Mutations at the interface of a nanobody and a DUF1795 protein

The site on this target, a DUF1795 domain-containing protein from Acetobacteraceae, poses a mixed chemical problem. Its β-strands expose nonpolar side chains close to acidic and basic groups, so a binder must cover a greasy surface without stranding charges away from water. The binder is a 112-residue nanobody. Nothing is measured in a laboratory: every structure is computed, and each effect is judged from the predicted interface.

Target sequence: MTYRIPGFSLDLPEGTQDHSVLAFTLTPDEGQVFSIVVTRSPLPDGSGLTDYVSEAITTRETNGEGYALSWKKPYLHEGVEGFITAGTLESADSRADERRLYLLAGKTVLVMAALAQGMFTQSQLDALNGFIKGFHPDKTGENV

Starting nanobody: EVQLVESGGGLVQAGGSLRLSCVASGIHSGLLYMAWYRQPPGNERDWVATIFVDLVMYADSVKGRFTVSRDNAKNTLYLQMNSLEPEDTATYYCWDDFLQIWGQGTLVTVSS

Here is the predicted structure of the unmutated complex.
């Protein structure tokens, strides 16, 4: 199986598991730069995307980083089932605003996470939304 | 089979410095969304710092004294602790947000 990265390609051995992580820095029209990280997780057998997202939120709310969910919405991205979540990480004198996009591709959940110190500005949200709109599913069965 | 293993703890005098390491073994998410916590003796676990790519947030009690950094070639997250005070005495833990796992902890004791 041929795996493609910018400027290179890999012939992956049979049985290879792909644990790659993508990280980008976005430059909004106004405000501070921020990063997006894209990773993948296997969907547990017998679980749906809704259960996966609910468990991820519950785990975060109980693990002491000061995470609080602000809202969760179903999201359909170019025919791909997903959820968007907004939340905050807060301590006595520090705050970050978080957005996550979860997309279900077969038995894999793609997770995009973006954080801004304080609150996302509208310019940062516009850049994030542009990134998401530019992230396109490939056609099933055509990629190598 | 992912593990986070902290090291570098020990006894240090007030005003001193230590560097803690958190080494990831097995499958990991690139150490891109990590945190340091500490648990003082007989107390609850307190947040110390979070790193998301190049964004680092610190608890007020450690700002200016502690620095988080990452060396992906070594799969290691660092906590550089300077100007240590007796109140910094705790077991220090690293946390990987994407994997939702804790390390085992490393004890730091700051004496007067």
């Amino acid at each position: 199986m041929t795996y493609r990265i910018p400027g290179f390609s890999l012939d992956l051995p049979e049985g290879t598991q792909d644990h790659s992580v993508l990280a980008f820095t976005l430059t909004p029209d106004e405000g501070q730069v921020f990063s997006i990280v894209v990773t993948r997780s296997p969907l547990p057998d017998g679980s749906g995307l809704t259960d996966y997202v609910s468990e991820a939120i519950t785990t975060r709310e109980t693990n002491g980083e000061g995470y609080a969910l602000s809202w969760k919405k179903p999201y359909l991205h170019e025919g791909v089932e997903g959820f968007i979540t907004a939340g905050t990480l807060e301590s006595a004198d520090s705050r970050a605003d978080e957005r996550r996009l979860y997309l279900l591709a077969g038995k894999t959940v793609l997770v995009m996470a973006a954080l801004a110190q304080g609150m996302f500005t509208q310019s940062q949200l516009d850049a994030l939304n542009g990134f998401i709109k530019g992230f396109h599913p490939d056609k099933t069965g055509e990629n190598v | 089979e992912v593990q986070l293993v902290e090291s570098g703890g020990g006894l240090v005098q007030a005003g001193g410095s230590l560097r803690l390491s958190c080494v990831a073994s097995g499958i990991h998410s690139g150490l891109l969304y990590m945190a340091w916590y500490r648990q003082p003796p007989g107390n609850e676990r307190d947040w110390v710092a979070t790193i998301f790519v190049d964004l680092v947030m610190y608890a007020d009690s450690v700002k200016g004294r502690f620095t988080v950094s990452r060396d992906n070639a070594k799969n290691t997250l660092y906590l550089q602790m300077n100007s240590l005070e007796p109140e910094d005495t705790a077991t220090y833990y690293c946390w990987d947000d994407f994997l939702q796992i804790w390390g085992q902890g490393t004890l730091v004791t700051v004496s007067s």

Residues are numbered sequentially along each chain, not by an antibody scheme. Each step mutates the baseline, meaning the best design so far.

Step 1. If Tyr33→Gln, Phe52→Val and Val53→Leu are made, predicted binding is poorer. In the starting design, CDR1 Tyr33 hydrogen-bonds to target Arg60 and Glu98. In CDR2, Phe52 covers target Ser35, Val37 and Ala113 to Leu115, while Val53 meets the same serine. The variant cannot be placed reliably, but losing both rings plausibly leaves the strands poorly covered.

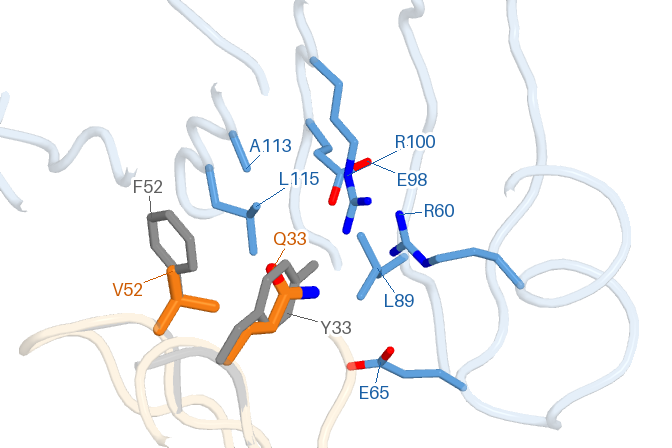
Phe52→Val and Tyr33→Gln, overlaid on the baseline pose near target Arg60, Glu98 and Leu115, with old side chains gray, new ones orange and target residues blue. Each close-up shows one of several predicted models, with close polar atoms joined by dashes; the text counts only contacts that most of the models share.

Step 2. The Phe52→Met, Leu55→Tyr, Tyr58→Phe form is predicted to grip the target less tightly. In the baseline CDR2, Leu55 rests against target Leu115 and Gln117, and Tyr58 only grazes target Ser94. No dependable arrangement emerges for the variant. Flexible methionine may be a poor substitute for the flat Phe52 ring, although added bulk at binder position 55 could also matter.

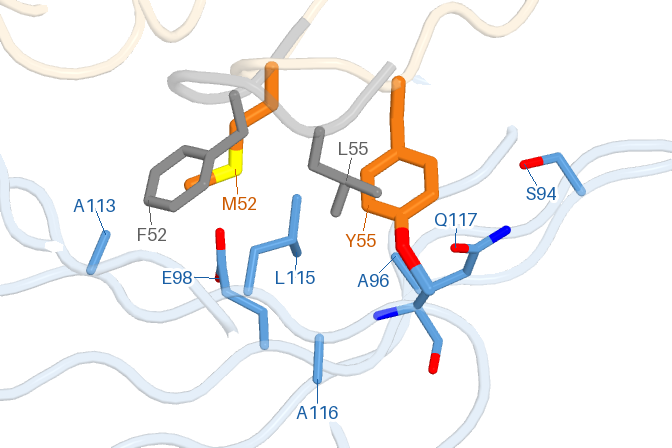
Phe52→Met and Leu55→Tyr, with target Ala113, Leu115 and Gln117.

Step 3. In the Leu32→Arg, Val53→Ser, Asp97→Glu variant, the modelled association is weaker than in the baseline. CDR1 Leu32 lies on target Val21 and Val37, and CDR3 Asp97 forms salt bridges with target Arg60 and Arg100. The new contacts are uncertain. Glutamate keeps the negative charge, whereas arginine brings a charge to a nonpolar patch and seems the likelier liability.

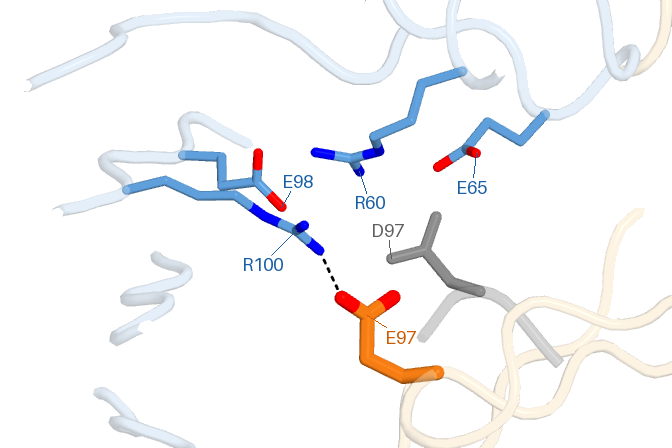
Asp97→Glu, with target Arg60, Glu65, Glu98 and Arg100.

Step 4. With Ile27→His, Leu32→Phe and Met57→His, binding is expected to be poorer. CDR1 Ile27 originally touches target His19, and CDR2 Met57 lies along target Ser94, Arg95 and Ala96. Each mutation replaces an aliphatic chain with a rigid ring that may fit less readily, but without a trustworthy pose the cause stays open.

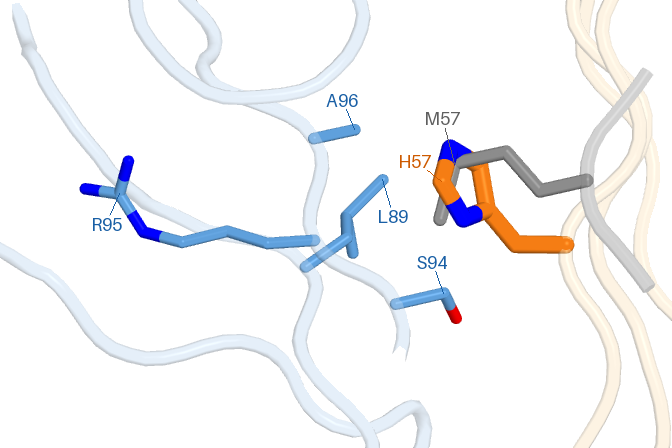
Met57→His, with target Leu89, Ser94, Arg95 and Ala96.

Step 5. The Tyr33→Asp, Phe52→Thr, Phe98→Lys form has a looser computed grip. CDR3 Phe98 normally sits on target Val37, Thr39 and Ala113, sharing a patch with binder Phe52. The variant's position is unresolved. Exchanging these aromatics for polar or charged groups probably sacrifices nonpolar burial and raises the cost of shedding water.

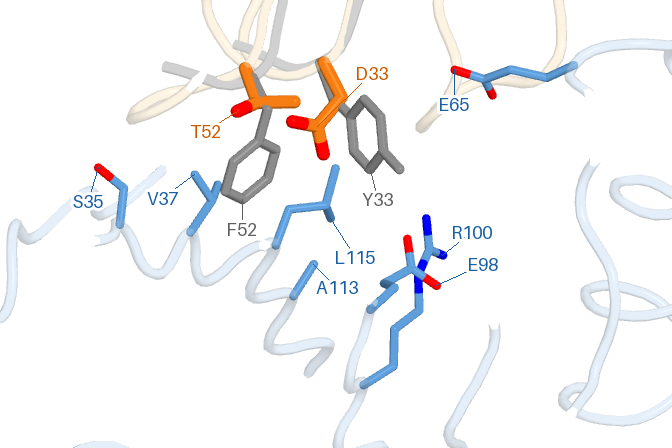
Phe52→Thr and Tyr33→Asp, overlaid on the baseline pose near target Val37, Glu98 and Leu115.

Step 6. In the Leu32→Tyr, Thr50→Tyr variant, predicted attachment is weaker than in the baseline, which is still the starting design. CDR2 Thr50 hydrogen-bonds to target Glu65, and the much longer tyrosine is unlikely to put its hydroxyl in the same place. No reliable complex is available to separate that effect from the change beside target Val21 and Val37.

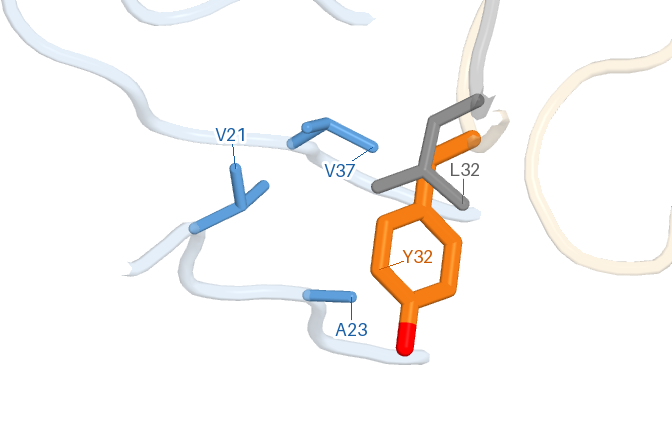
Leu32→Tyr, with target Val21, Ala23 and Val37.

Step 7. If Leu32→Tyr and Asp97→Glu are made, binding is predicted to be better, and both enter the baseline. Binder Tyr32 keeps the contacts with target Val21 and Val37 and extends to Ala23. Binder Glu97 retains the salt bridges to target Arg60 and Arg100, and its nearby like charge is now target Glu65 instead of Glu98. Elsewhere, binder Lys63 gains a salt bridge to target Asp93 and binder Met57 reaches target Leu89, while framework Tyr37 loses hold of target Glu65. Wider coverage and a longer acidic arm may both help, though neither is isolated. Their companion mutations now look more responsible for the losses in steps 3 and 6.

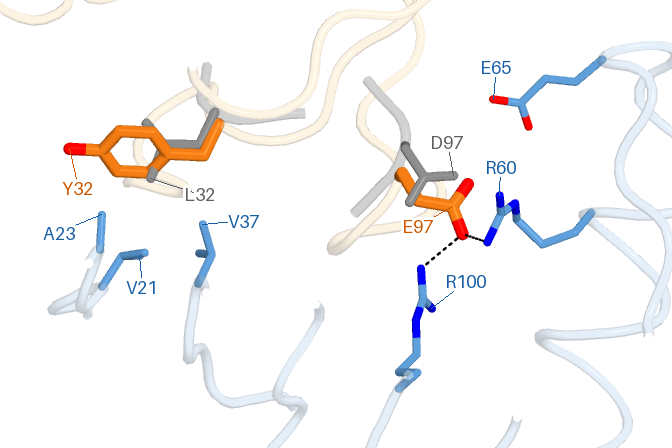
Asp97→Glu and Leu32→Tyr, with target Val21, Ala23, Val37, Arg60 and Arg100.

Step 8. The His28→Ser, Phe52→Ile form is modelled as gripping far less tightly than the new baseline. CDR1 His28 merely brushes target Val21, whereas binder Phe52 spans neighbouring strands. Although the variant has no settled pose, that contrast points to the lost ring: isoleucine is hydrophobic, but its branched shape may not cover the same surface.

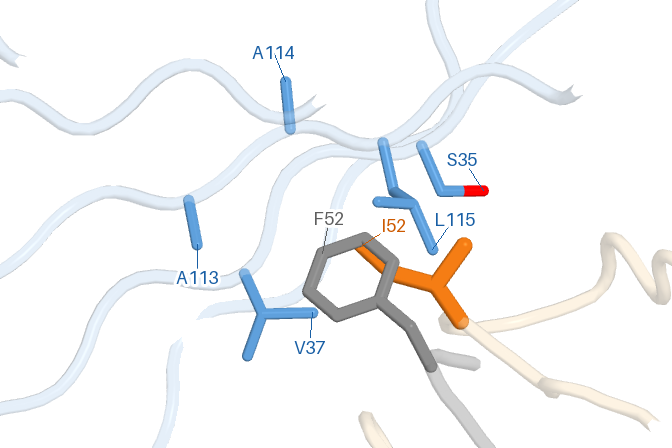
Phe52→Ile, with target Ser35, Val37, Ala113 and Leu115.

Step 9. In the Phe52→Pro, Leu55→Thr variant, the computed interaction is far weaker than in the baseline, where Leu55 meets target Ala116 and Gln117. The replacements cannot be located with confidence. Both offer less nonpolar surface, and proline also restricts the backbone, which could distort CDR2.

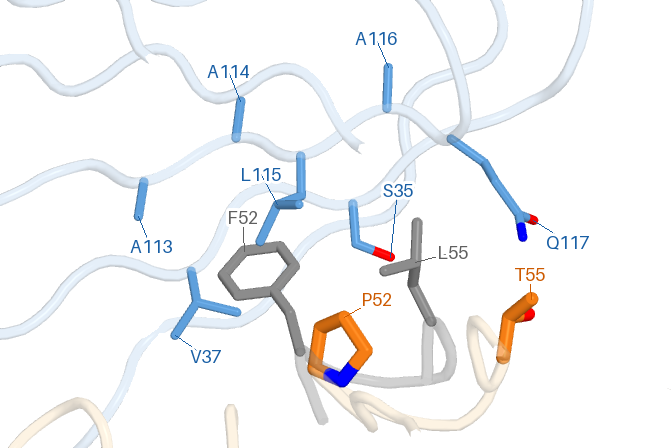
Phe52→Pro and Leu55→Thr, with target Val37, Leu115, Ala116 and Gln117.

Step 10. If Ser29→Thr, Tyr58→Asp and Glu97→Phe are made, binding is expected to be much poorer. Binder Ser29 and Tyr58 make only glancing contacts, but Glu97 pairs with target Arg60 and Arg100. Phenylalanine cannot form those salt bridges, which is a plausible cause, although the new geometry is undetermined.

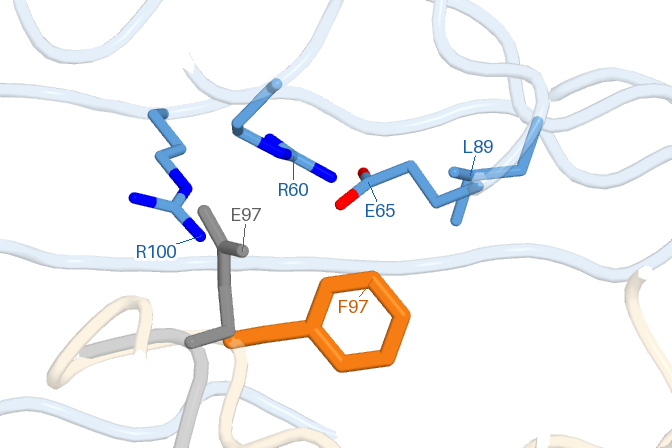
Glu97→Phe, with target Arg60, Glu65, Leu89 and Arg100.

Step 11. The Ile27→Gln, Phe52→Arg form is predicted to hold the target far less tightly. No credible docking results. Arginine would bring a charge to the patch around target Val37, Ala113 and Leu115, where burial is probably costly. Glutamine may also weaken the contact with target His19.

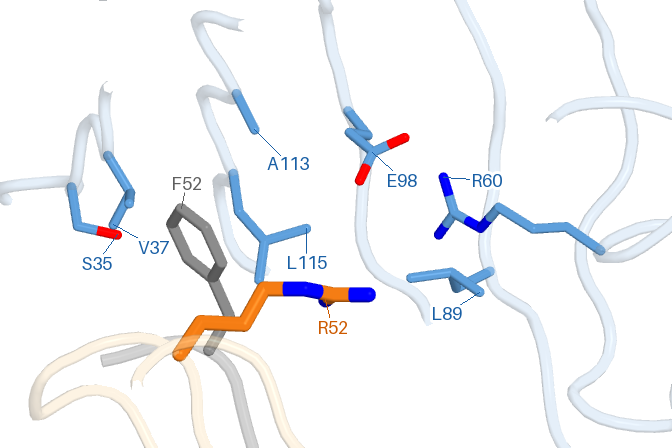
Phe52→Arg, with target Val37, Arg60, Glu98 and Leu115.

Step 12. In the Ile27→Ser, Tyr33→Trp, Phe98→Trp variant, modelled binding is much weaker than in the baseline. There, binder Tyr33 and Phe98 both touch target Ala113, and Phe98 also reaches target Val111. The new placement is unclear. Tryptophans may crowd this shared space, and the tyrosine hydroxyl available to target Arg60 and Glu98 is gone. Serine also offers less surface to target His19.

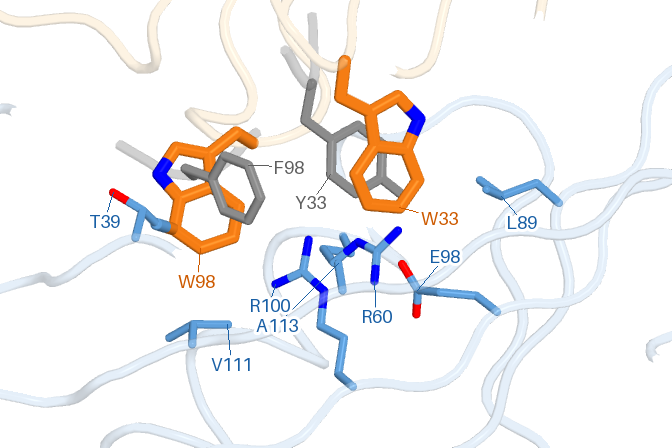
Tyr33→Trp and Phe98→Trp, with target Arg60, Glu98, Val111 and Ala113.

Step 13. With Tyr32→Asp, Thr50→Ile and Tyr58→Phe, predicted binding is poorer. The nanobody shifts, and its Asp32 makes no lasting contact where tyrosine covered target Val21, Ala23 and Val37. Binder Ile50 gives up the hydrogen bond to target Glu65 and only skims target Leu89, Ala96 and Leu115. Binder Phe58 gains a backbone hydrogen bond to target Gln117 and framework Tyr37 regains target Glu65, but these gains apparently do not offset the losses.

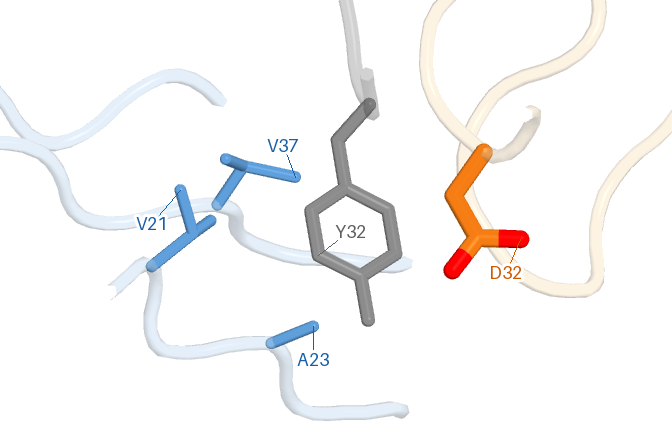
Tyr32→Asp, with target Val21, Ala23 and Val37.

Step 14. The His28→Ser, Leu99→Gln, Gln100→Ser form is predicted to grip far more tightly and becomes the baseline. Neither Ser28 nor CDR3 position 99, before or after mutation, touches the target steadily. Binder Gln100 lay against target Ala56, whereas Ser100 just brushes target Thr59 and Arg60. Framework Tyr37 recovers its hydrogen bond to the target Glu65 backbone, while binder Tyr33 reaches target Leu89 and loses its bond to target Arg60. These contacts do not readily explain so large a gain; smaller or more polar edge residues may let the loops settle better. The presence of His28→Ser here further implicates Phe52→Ile in step 8.

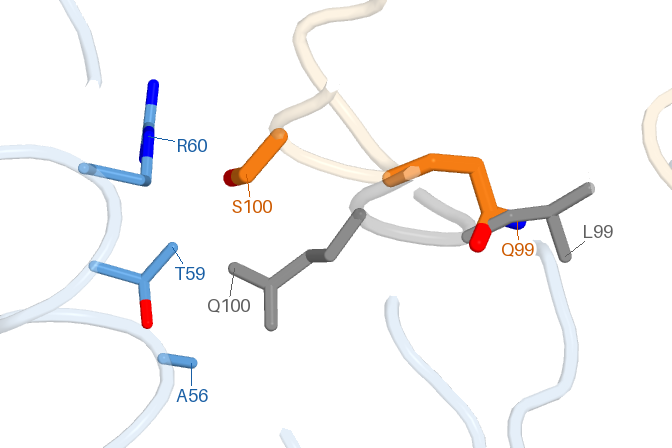
Gln100→Ser and Leu99→Gln, with target Ala56, Thr59 and Arg60.

Step 15. In the Ala59→His, Trp95→Lys, Glu97→Met variant, the computed association is weaker than in the baseline. CDR2 His59 makes fuller contact with target Asp93, and CDR3 Lys95 trades tryptophan's contacts with target Asn63 and Gly64 for a salt bridge to target Glu65. Binder Met97 still touches target Leu89 and keeps a backbone hydrogen bond to target Arg100, but loses the salt bridge to target Arg60. The missing acid, the missing ring or both seem to outweigh the new contacts.

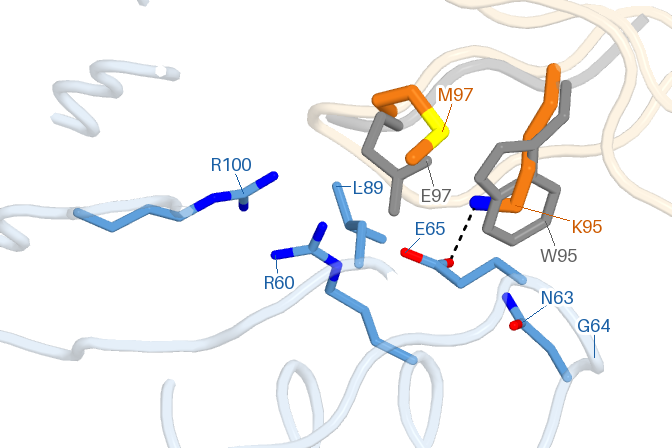
Glu97→Met and Trp95→Lys, with target Arg60, Asn63, Gly64 and Glu65.

The best design overall comes from step 14 and carries His28→Ser, Leu32→Tyr, Asp97→Glu, Leu99→Gln and Gln100→Ser. It is predicted to bind far better than the start, with moderate confidence in the interface.

Final nanobody: EVQLVESGGGLVQAGGSLRLSCVASGISSGLYYMAWYRQPPGNERDWVATIFVDLVMYADSVKGRFTVSRDNAKNTLYLQMNSLEPEDTATYYCWDEFQSIWGQGTLVTVSS

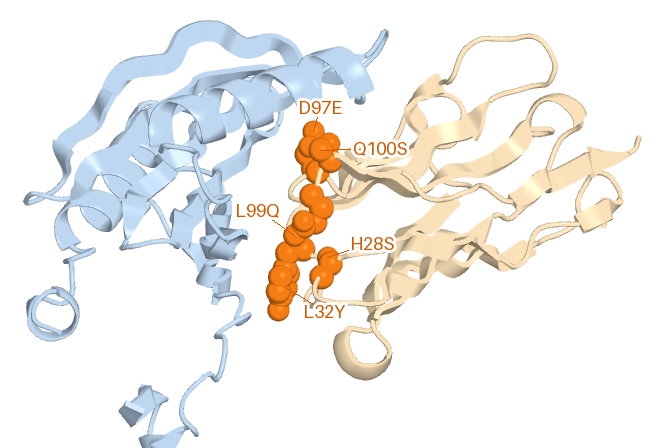
The final complex, with the target pale blue, the binder pale orange and side chains that differ from the start as orange spheres.

The predictions favor a binder that lays aromatic rings across the target's strands: Phe52 and Phe98 around target Val37 and Ala113, Tyr32 over target Val21 and Ala23, and Tyr33 hydrogen-bonded to target Glu98. Beside this core, they favor an acid at binder position 97 facing target Arg60, with binder Trp95 and Tyr37 along the target's Asn63 to Glu65 stretch. Polar residues at peripheral binder positions 28, 99 and 100 are favored as a set.

Because mutations come in groups, each single-position preference is an inference. The modelled results argue against replacing binder Phe52, even with methionine or branched hydrophobic residues, and against resizing the rings at 33 and 98. They also disfavor a charge at binder position 32, a bulkier residue in place of Thr50, and removal of the acid at 97.